# Minibinder variants against a universal stress protein

The binder covers an exposed strand edge on a universal stress protein from Bacilli, along with the hydrophobic side chains beside it and the charged helices and loops around it.

Target sequence: MSCQYEKILVAIDGSAESELAFEKAVNVAKRNDAALLLTHVIDTRALQSVATFDASVYEKLEREAHDVLNELEEKARAAGLEKVTQIVEFGNPKSLLAIDIPDREGADLIMLGATGLNAFERLLVGSSSEYILRNAKIDILVVRDKEKIL

Starting design, an 84-residue minibinder: EVIEKVVFDSGRMRISYQLKPDGDLYRLSVYMYFYDKKGNFLFAIAKNMRVRLEDVMSKVKEAVEEAFTSDFGDMLKEALEEQQ

All structures and binding effects described here are computed predictions, not measurements.

The binder's fourth strand pairs with the target edge: its Leu42, Ala44 and Ala46 form backbone hydrogen bonds with target Arg144, Val142 and Ile140. Each candidate mutates the working design, the best binder so far, and is compared with it.

## Glu4→Gln

Does the Glu4→Gln candidate hold onto the target as well as the starting design?

Result: Yes, it is predicted to hold just as well. On the binder's first strand, Glu4 forms a salt bridge with target Arg134, which uncharged glutamine only grazes. The bridge appears dispensable.

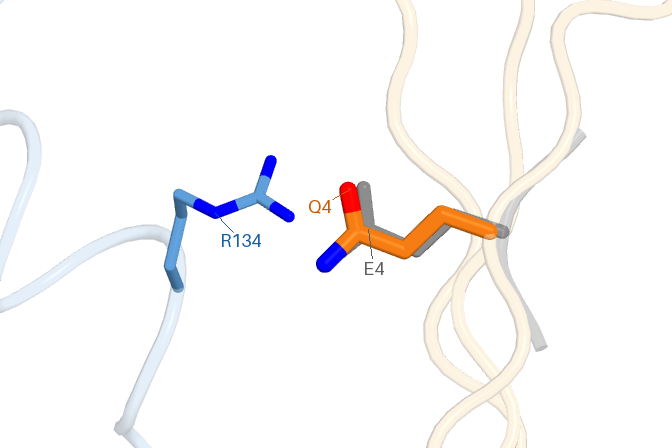
Glu4→Gln near target Arg134, with the old side chain gray, the new one orange and the target's residues blue. These views use one predicted model apiece and draw its polar contacts as dashes; a bond that most other predictions lack is treated as absent in the text.

## Asp71→Trp

Should Asp71→Trp be avoided?

Result: Not necessarily; it is neutral in the prediction. This binder loop position gives up a salt bridge to target Arg31 and a hydrogen bond to Asn32. Tryptophan keeps contact with target Val28 and reaches Tyr5, Leu109 and Leu141, while binder Asp74 takes over the bridge, plausibly balancing the loss.

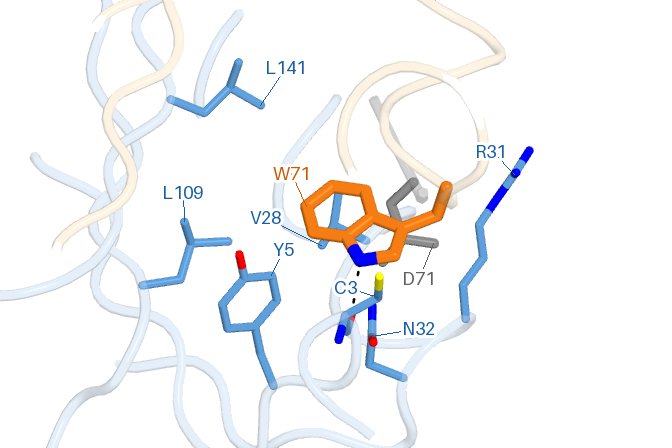
Asp71→Trp among target Tyr5, Val28, Arg31, Asn32, Leu109 and Leu141.

## Glu78→Asp

Would Glu78→Asp count as an affinity-maturing mutation?

Result: No, computed affinity stays flat. From the binder's second helix, glutamate merely brushes target Lys146, and the shorter aspartate brushes Lys24. New salt bridges from binder Asp9 and Asp74 to target Arg122 and Arg31 bring no evident benefit.

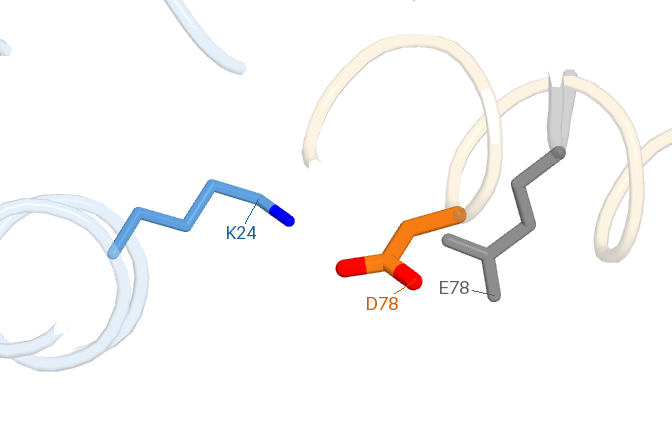
Glu78→Asp near target Lys24, with the old binder superimposed on the new pose.

## Arg27→Ala

Does Arg27→Ala favour or disfavour binding?

Result: It is predicted to do neither. Trimming this third-strand side chain removes its packing against target Lys137, while binder Asn48 gains a hydrogen bond to the backbone of target Ala136.

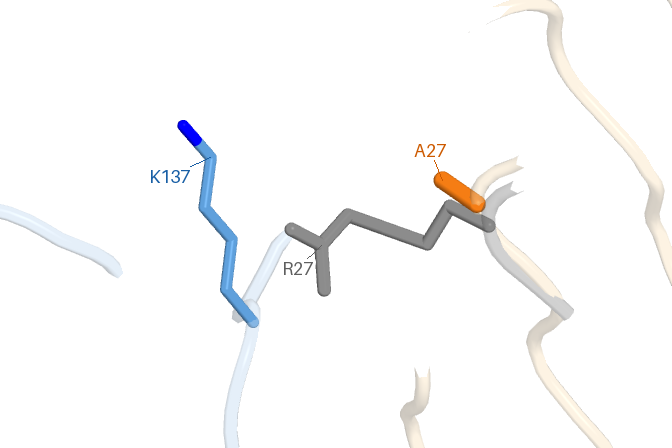
Arg27→Ala beside target Lys137.

## Leu42→Tyr

Does the Leu42→Tyr candidate gain or lose affinity?

Result: Neither; modelled affinity is conserved. Tyrosine adds contact with target Lys146 and keeps the bond to Arg144, which uses backbone atoms that either residue can supply.

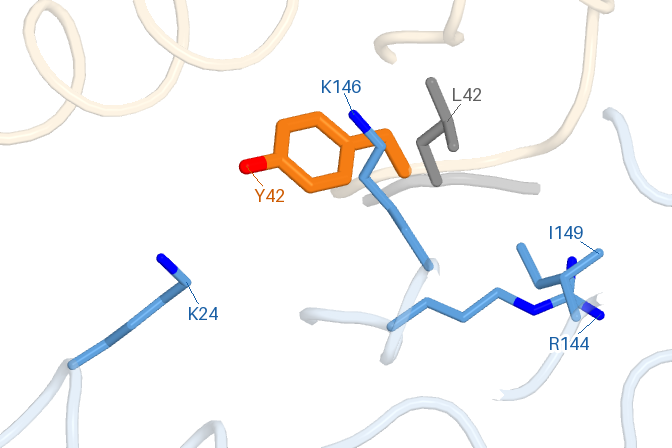
Leu42→Tyr with target Lys24, Arg144, Lys146 and Ile149.

## Tyr33→Glu

Does Tyr33→Glu weaken or strengthen the association?

Result: It is expected to do neither. On the binder's third strand, Tyr33 hydrogen-bonds to target Glu130 and rests against Leu133. Glutamate instead pairs with target Arg134 as binder Glu4 loses that partner, so the salt bridge simply changes hands.

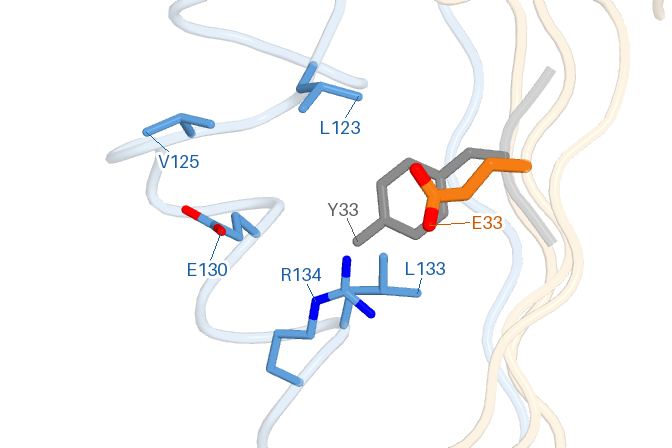
Tyr33→Glu near target Glu130, Leu133 and Arg134.

## Ala46→Glu + Lys47→Asp

With Ala46→Glu + Lys47→Asp, does the binder hold on as well as before?

Result: No, it is predicted to hold far less well. In the working design's fourth strand, Ala46 nestles against target Leu133 and Ile140, and binder Lys47 forms a salt bridge with target Asp139.

The candidate cannot be placed reliably, so its contacts are unknown. Burying a charge and setting acid against acid are plausible causes, but neither mutation can be blamed alone.

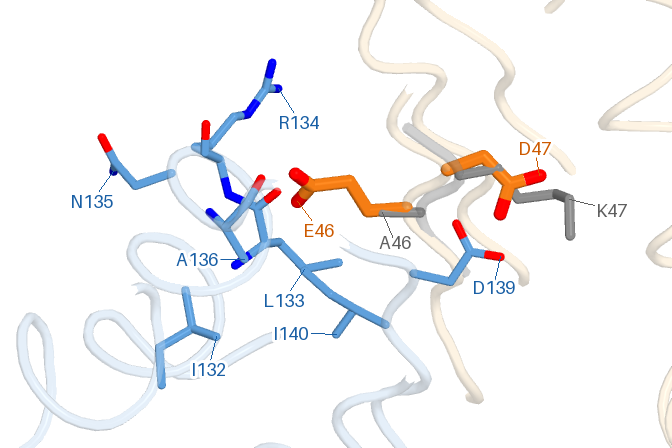
Ala46→Glu + Lys47→Asp overlaid on the earlier design's pose, near target Leu133, Asp139 and Ile140.

## Glu4→Arg

Is Glu4→Arg a mutation to avoid?

Result: Not necessarily; predicted binding is about the same. A positive charge now sits near target Arg134 in place of the salt bridge. Binder Tyr31 trades contact with that arginine for a hydrogen bond to the target's Leu133 backbone, and binder Arg14 meets target Leu123, perhaps offsetting any repulsion.

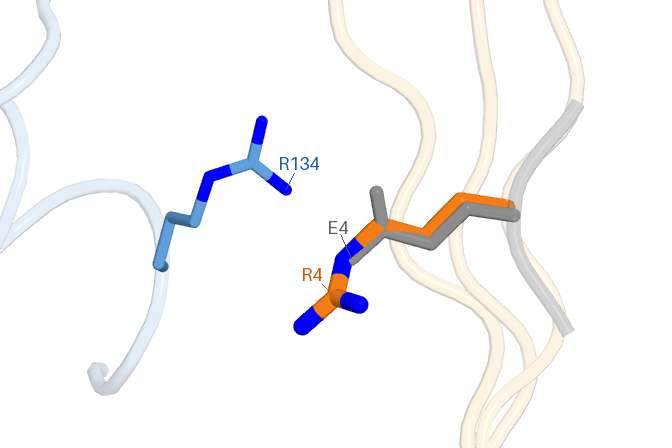
Glu4→Arg beside target Arg134.

## Tyr31→Phe + Lys47→Arg

Would Tyr31→Phe + Lys47→Arg mature affinity?

Result: No, predicted affinity stays level. Both mutations conserve the local chemistry: the third-strand ring still lies against target Leu133 and Arg134, and arginine keeps the bridge to target Asp139. Binder Glu78 also pairs with target Lys24.

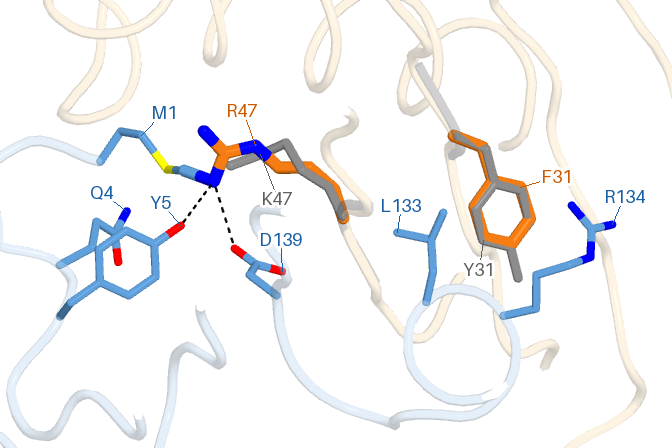
Tyr31→Phe + Lys47→Arg with target Leu133, Arg134 and Asp139.

## Phe41→Met + Phe72→Met

Does Phe41→Met + Phe72→Met favour or disfavour binding?

Result: Neither, as computed. Binder loop residue Phe41 contacts target Ala114, Leu124, Val125, Val142 and Arg144 and bonds to the Leu123 backbone; methionine retains only Leu124. In the binder's second helix, Met72 keeps target Tyr5 and Leu141 but loses Leu109.

New contacts from binder Asp9, Arg14 and Asp74 may compensate. The starting design remains the working design.

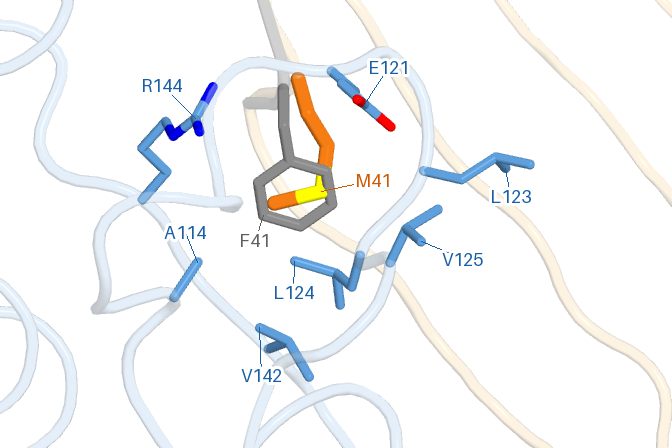
Phe41→Met among target Ala114, Leu123, Leu124, Val125, Val142 and Arg144.

## Gly11→Pro

Does the Gly11→Pro candidate gain or lose affinity?

Result: It gains predicted affinity and becomes the working design. Glycine in this binder loop has no lasting target contact, whereas the proline backbone hydrogen-bonds to target Arg122. Binder Tyr31 also gains a bond to the backbone of target Arg134. Proline restricts backbone motion and may hold the loop in a suitable shape.

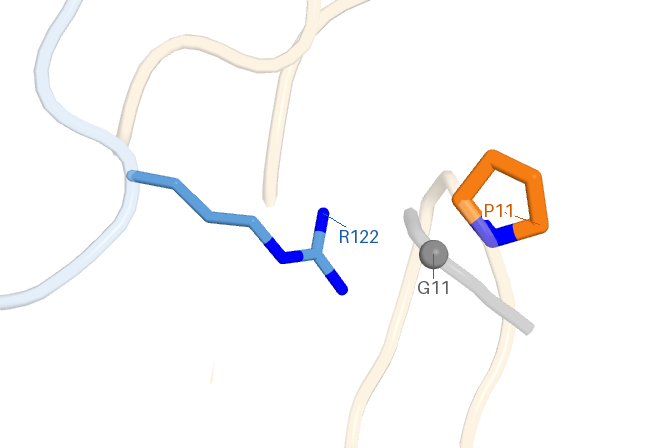
Gly11→Pro beside target Arg122.

## Leu76→Ile

Does Leu76→Ile weaken or strengthen the association?

Result: It strengthens the modelled association and is carried forward with Pro11. Neither side chain at this second-helix position touches the target consistently, so contacts do not explain the gain.

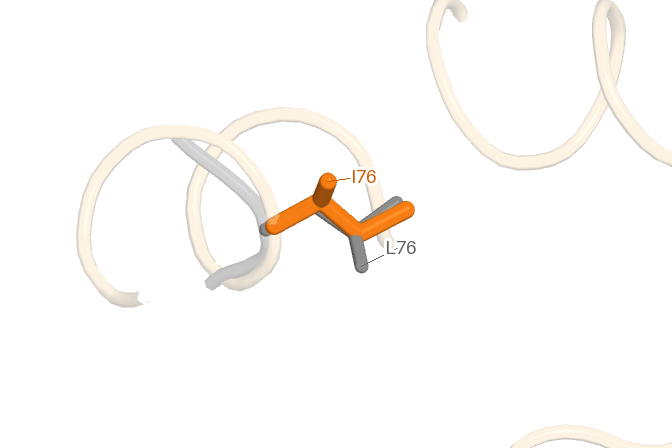
Leu76→Ile, with no target residue near enough to draw.

## Ala44→Val + Asp71→Glu

Does the Ala44→Val + Asp71→Glu candidate hold on as well as the working design?

Result: Yes, it is predicted to hold even better, and both mutations are kept. Valine, well suited to strands, preserves the backbone pairing and adds packing against target Leu133 and Val142. The longer glutamate retains target Val28, Arg31 and Asn32, while its backbone hydrogen bond moves from Arg31 to Gln4.

Binder Tyr33 and Ala46 leave target Leu133, binder Tyr33 and Arg14 meet target Leu123, and binder Lys20 bonds to the target's Arg134 backbone. Better hydrophobic filling may contribute, but the mutations' effects cannot be separated.

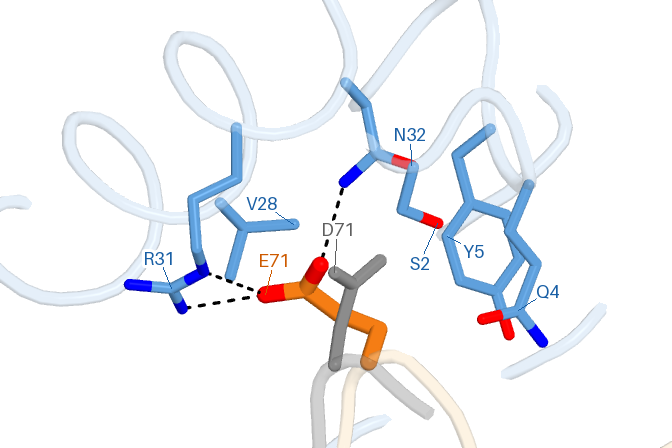
Asp71→Glu with target Gln4, Val28, Arg31 and Asn32.

## Arg14→Met

Should Arg14→Met be avoided?

Result: Not necessarily; its computed effect is neutral. Arginine on the binder's second strand leans on target Leu123, while methionine only skims Arg122 and Leu123. That packing seems to matter little, and the working design stays as it is.

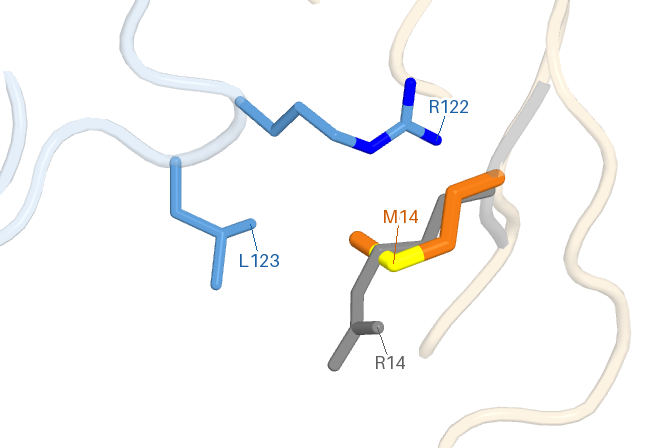
Arg14→Met near target Arg122 and Leu123.

## Phe41→Tyr

Would Phe41→Tyr be considered affinity-maturing?

Result: No, it erodes predicted affinity and is dropped. The ring keeps target Leu117, Leu124 and Arg144 and adds Ala114, while binder Leu42 loses contact with target Lys146. Since methionine is tolerated in an earlier double mutation, the cost may lie in bringing a polar hydroxyl into largely nonpolar surroundings.

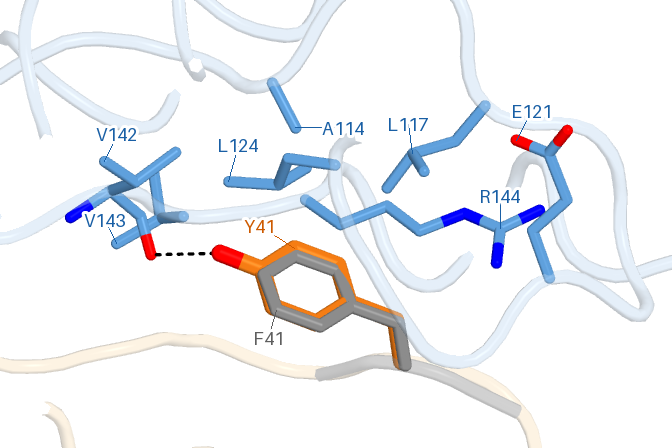
Phe41→Tyr among target Ala114, Leu117, Leu124 and Arg144.

## Ala46→Ile

Does Ala46→Ile favour or disfavour binding?

Result: It disfavours modelled binding, so alanine stays. Isoleucine maintains the contacts with target Ile140 and reaches Leu133, but binder Arg14 loses target Leu123 and binder Glu71 loses its bond to target Gln4. Extra bulk beside binder Val44 may shift the fit.

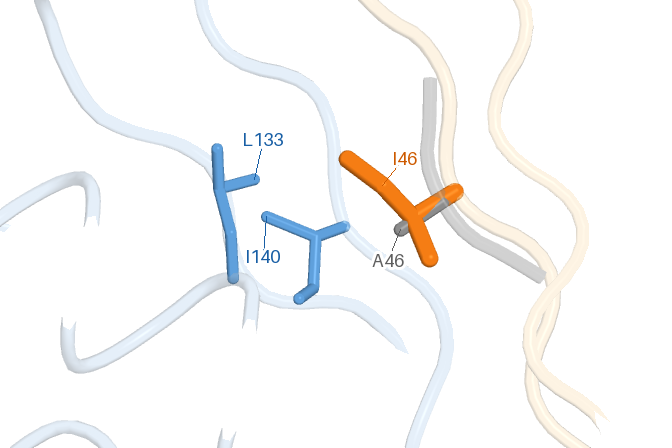
Ala46→Ile beside target Leu133 and Ile140.

## Gln18→Arg

Does the Gln18→Arg candidate gain or lose affinity?

Result: Neither; expected affinity is conserved, and glutamine stays. On the binder's second strand, Gln18 hydrogen-bonds to target Arg134. Arginine lies against that residue and bonds to its backbone, but brings like charges together, and binder Lys20 loses its own bond there. These effects may cancel.

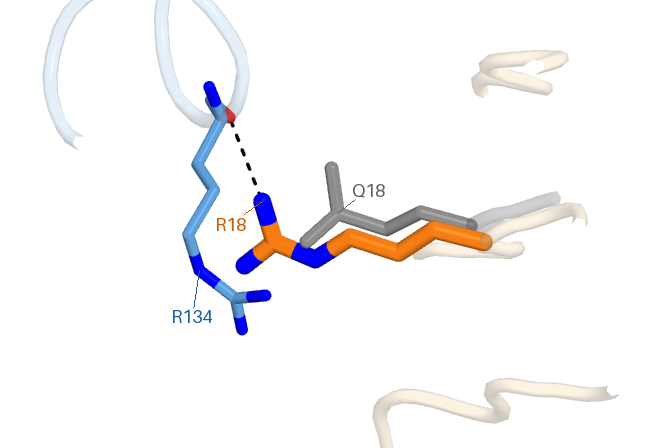
Gln18→Arg beside target Arg134.

## Gly11→Pro + Ala44→Val + Asp71→Glu + Leu76→Ile

The best design overall carries these mutations. It ranks far above the start in the predictions, and its interface is modelled with confidence.

Final sequence: EVIEKVVFDSPRMRISYQLKPDGDLYRLSVYMYFYDKKGNFLFVIAKNMRVRLEDVMSKVKEAVEEAFTSEFGDMIKEALEEQQ

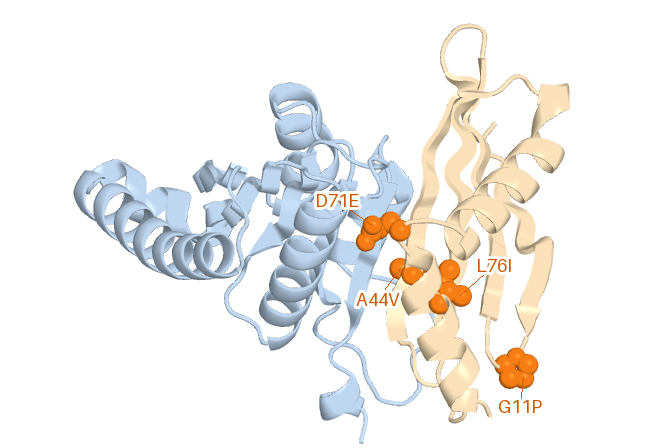
The whole final complex, with the target pale blue, the binder pale orange and side chains that differ from the start as orange spheres.

## What this target wants from a binder

The predictions favour a strand paired with the target's edge through binder positions 42, 44 and 46, with small alanine at 46 and lysine or arginine at 47 facing target Asp139. Nonpolar side chains flank it: binder Phe41 sits by target Leu117 and Leu124, and binder Phe43, Phe72 and Met75 gather around target Leu141.

They also favour proline in the binder loop at 11, isoleucine at 76, and hydrophobic Val44 together with acidic Glu71. Binder side chains facing target Arg134 tolerate varied chemistry, and extra contacts alone promise no gain. The binder changes the predictions advise against are tyrosine at 41, bulky isoleucine at 46, and acids at 46 and 47 together.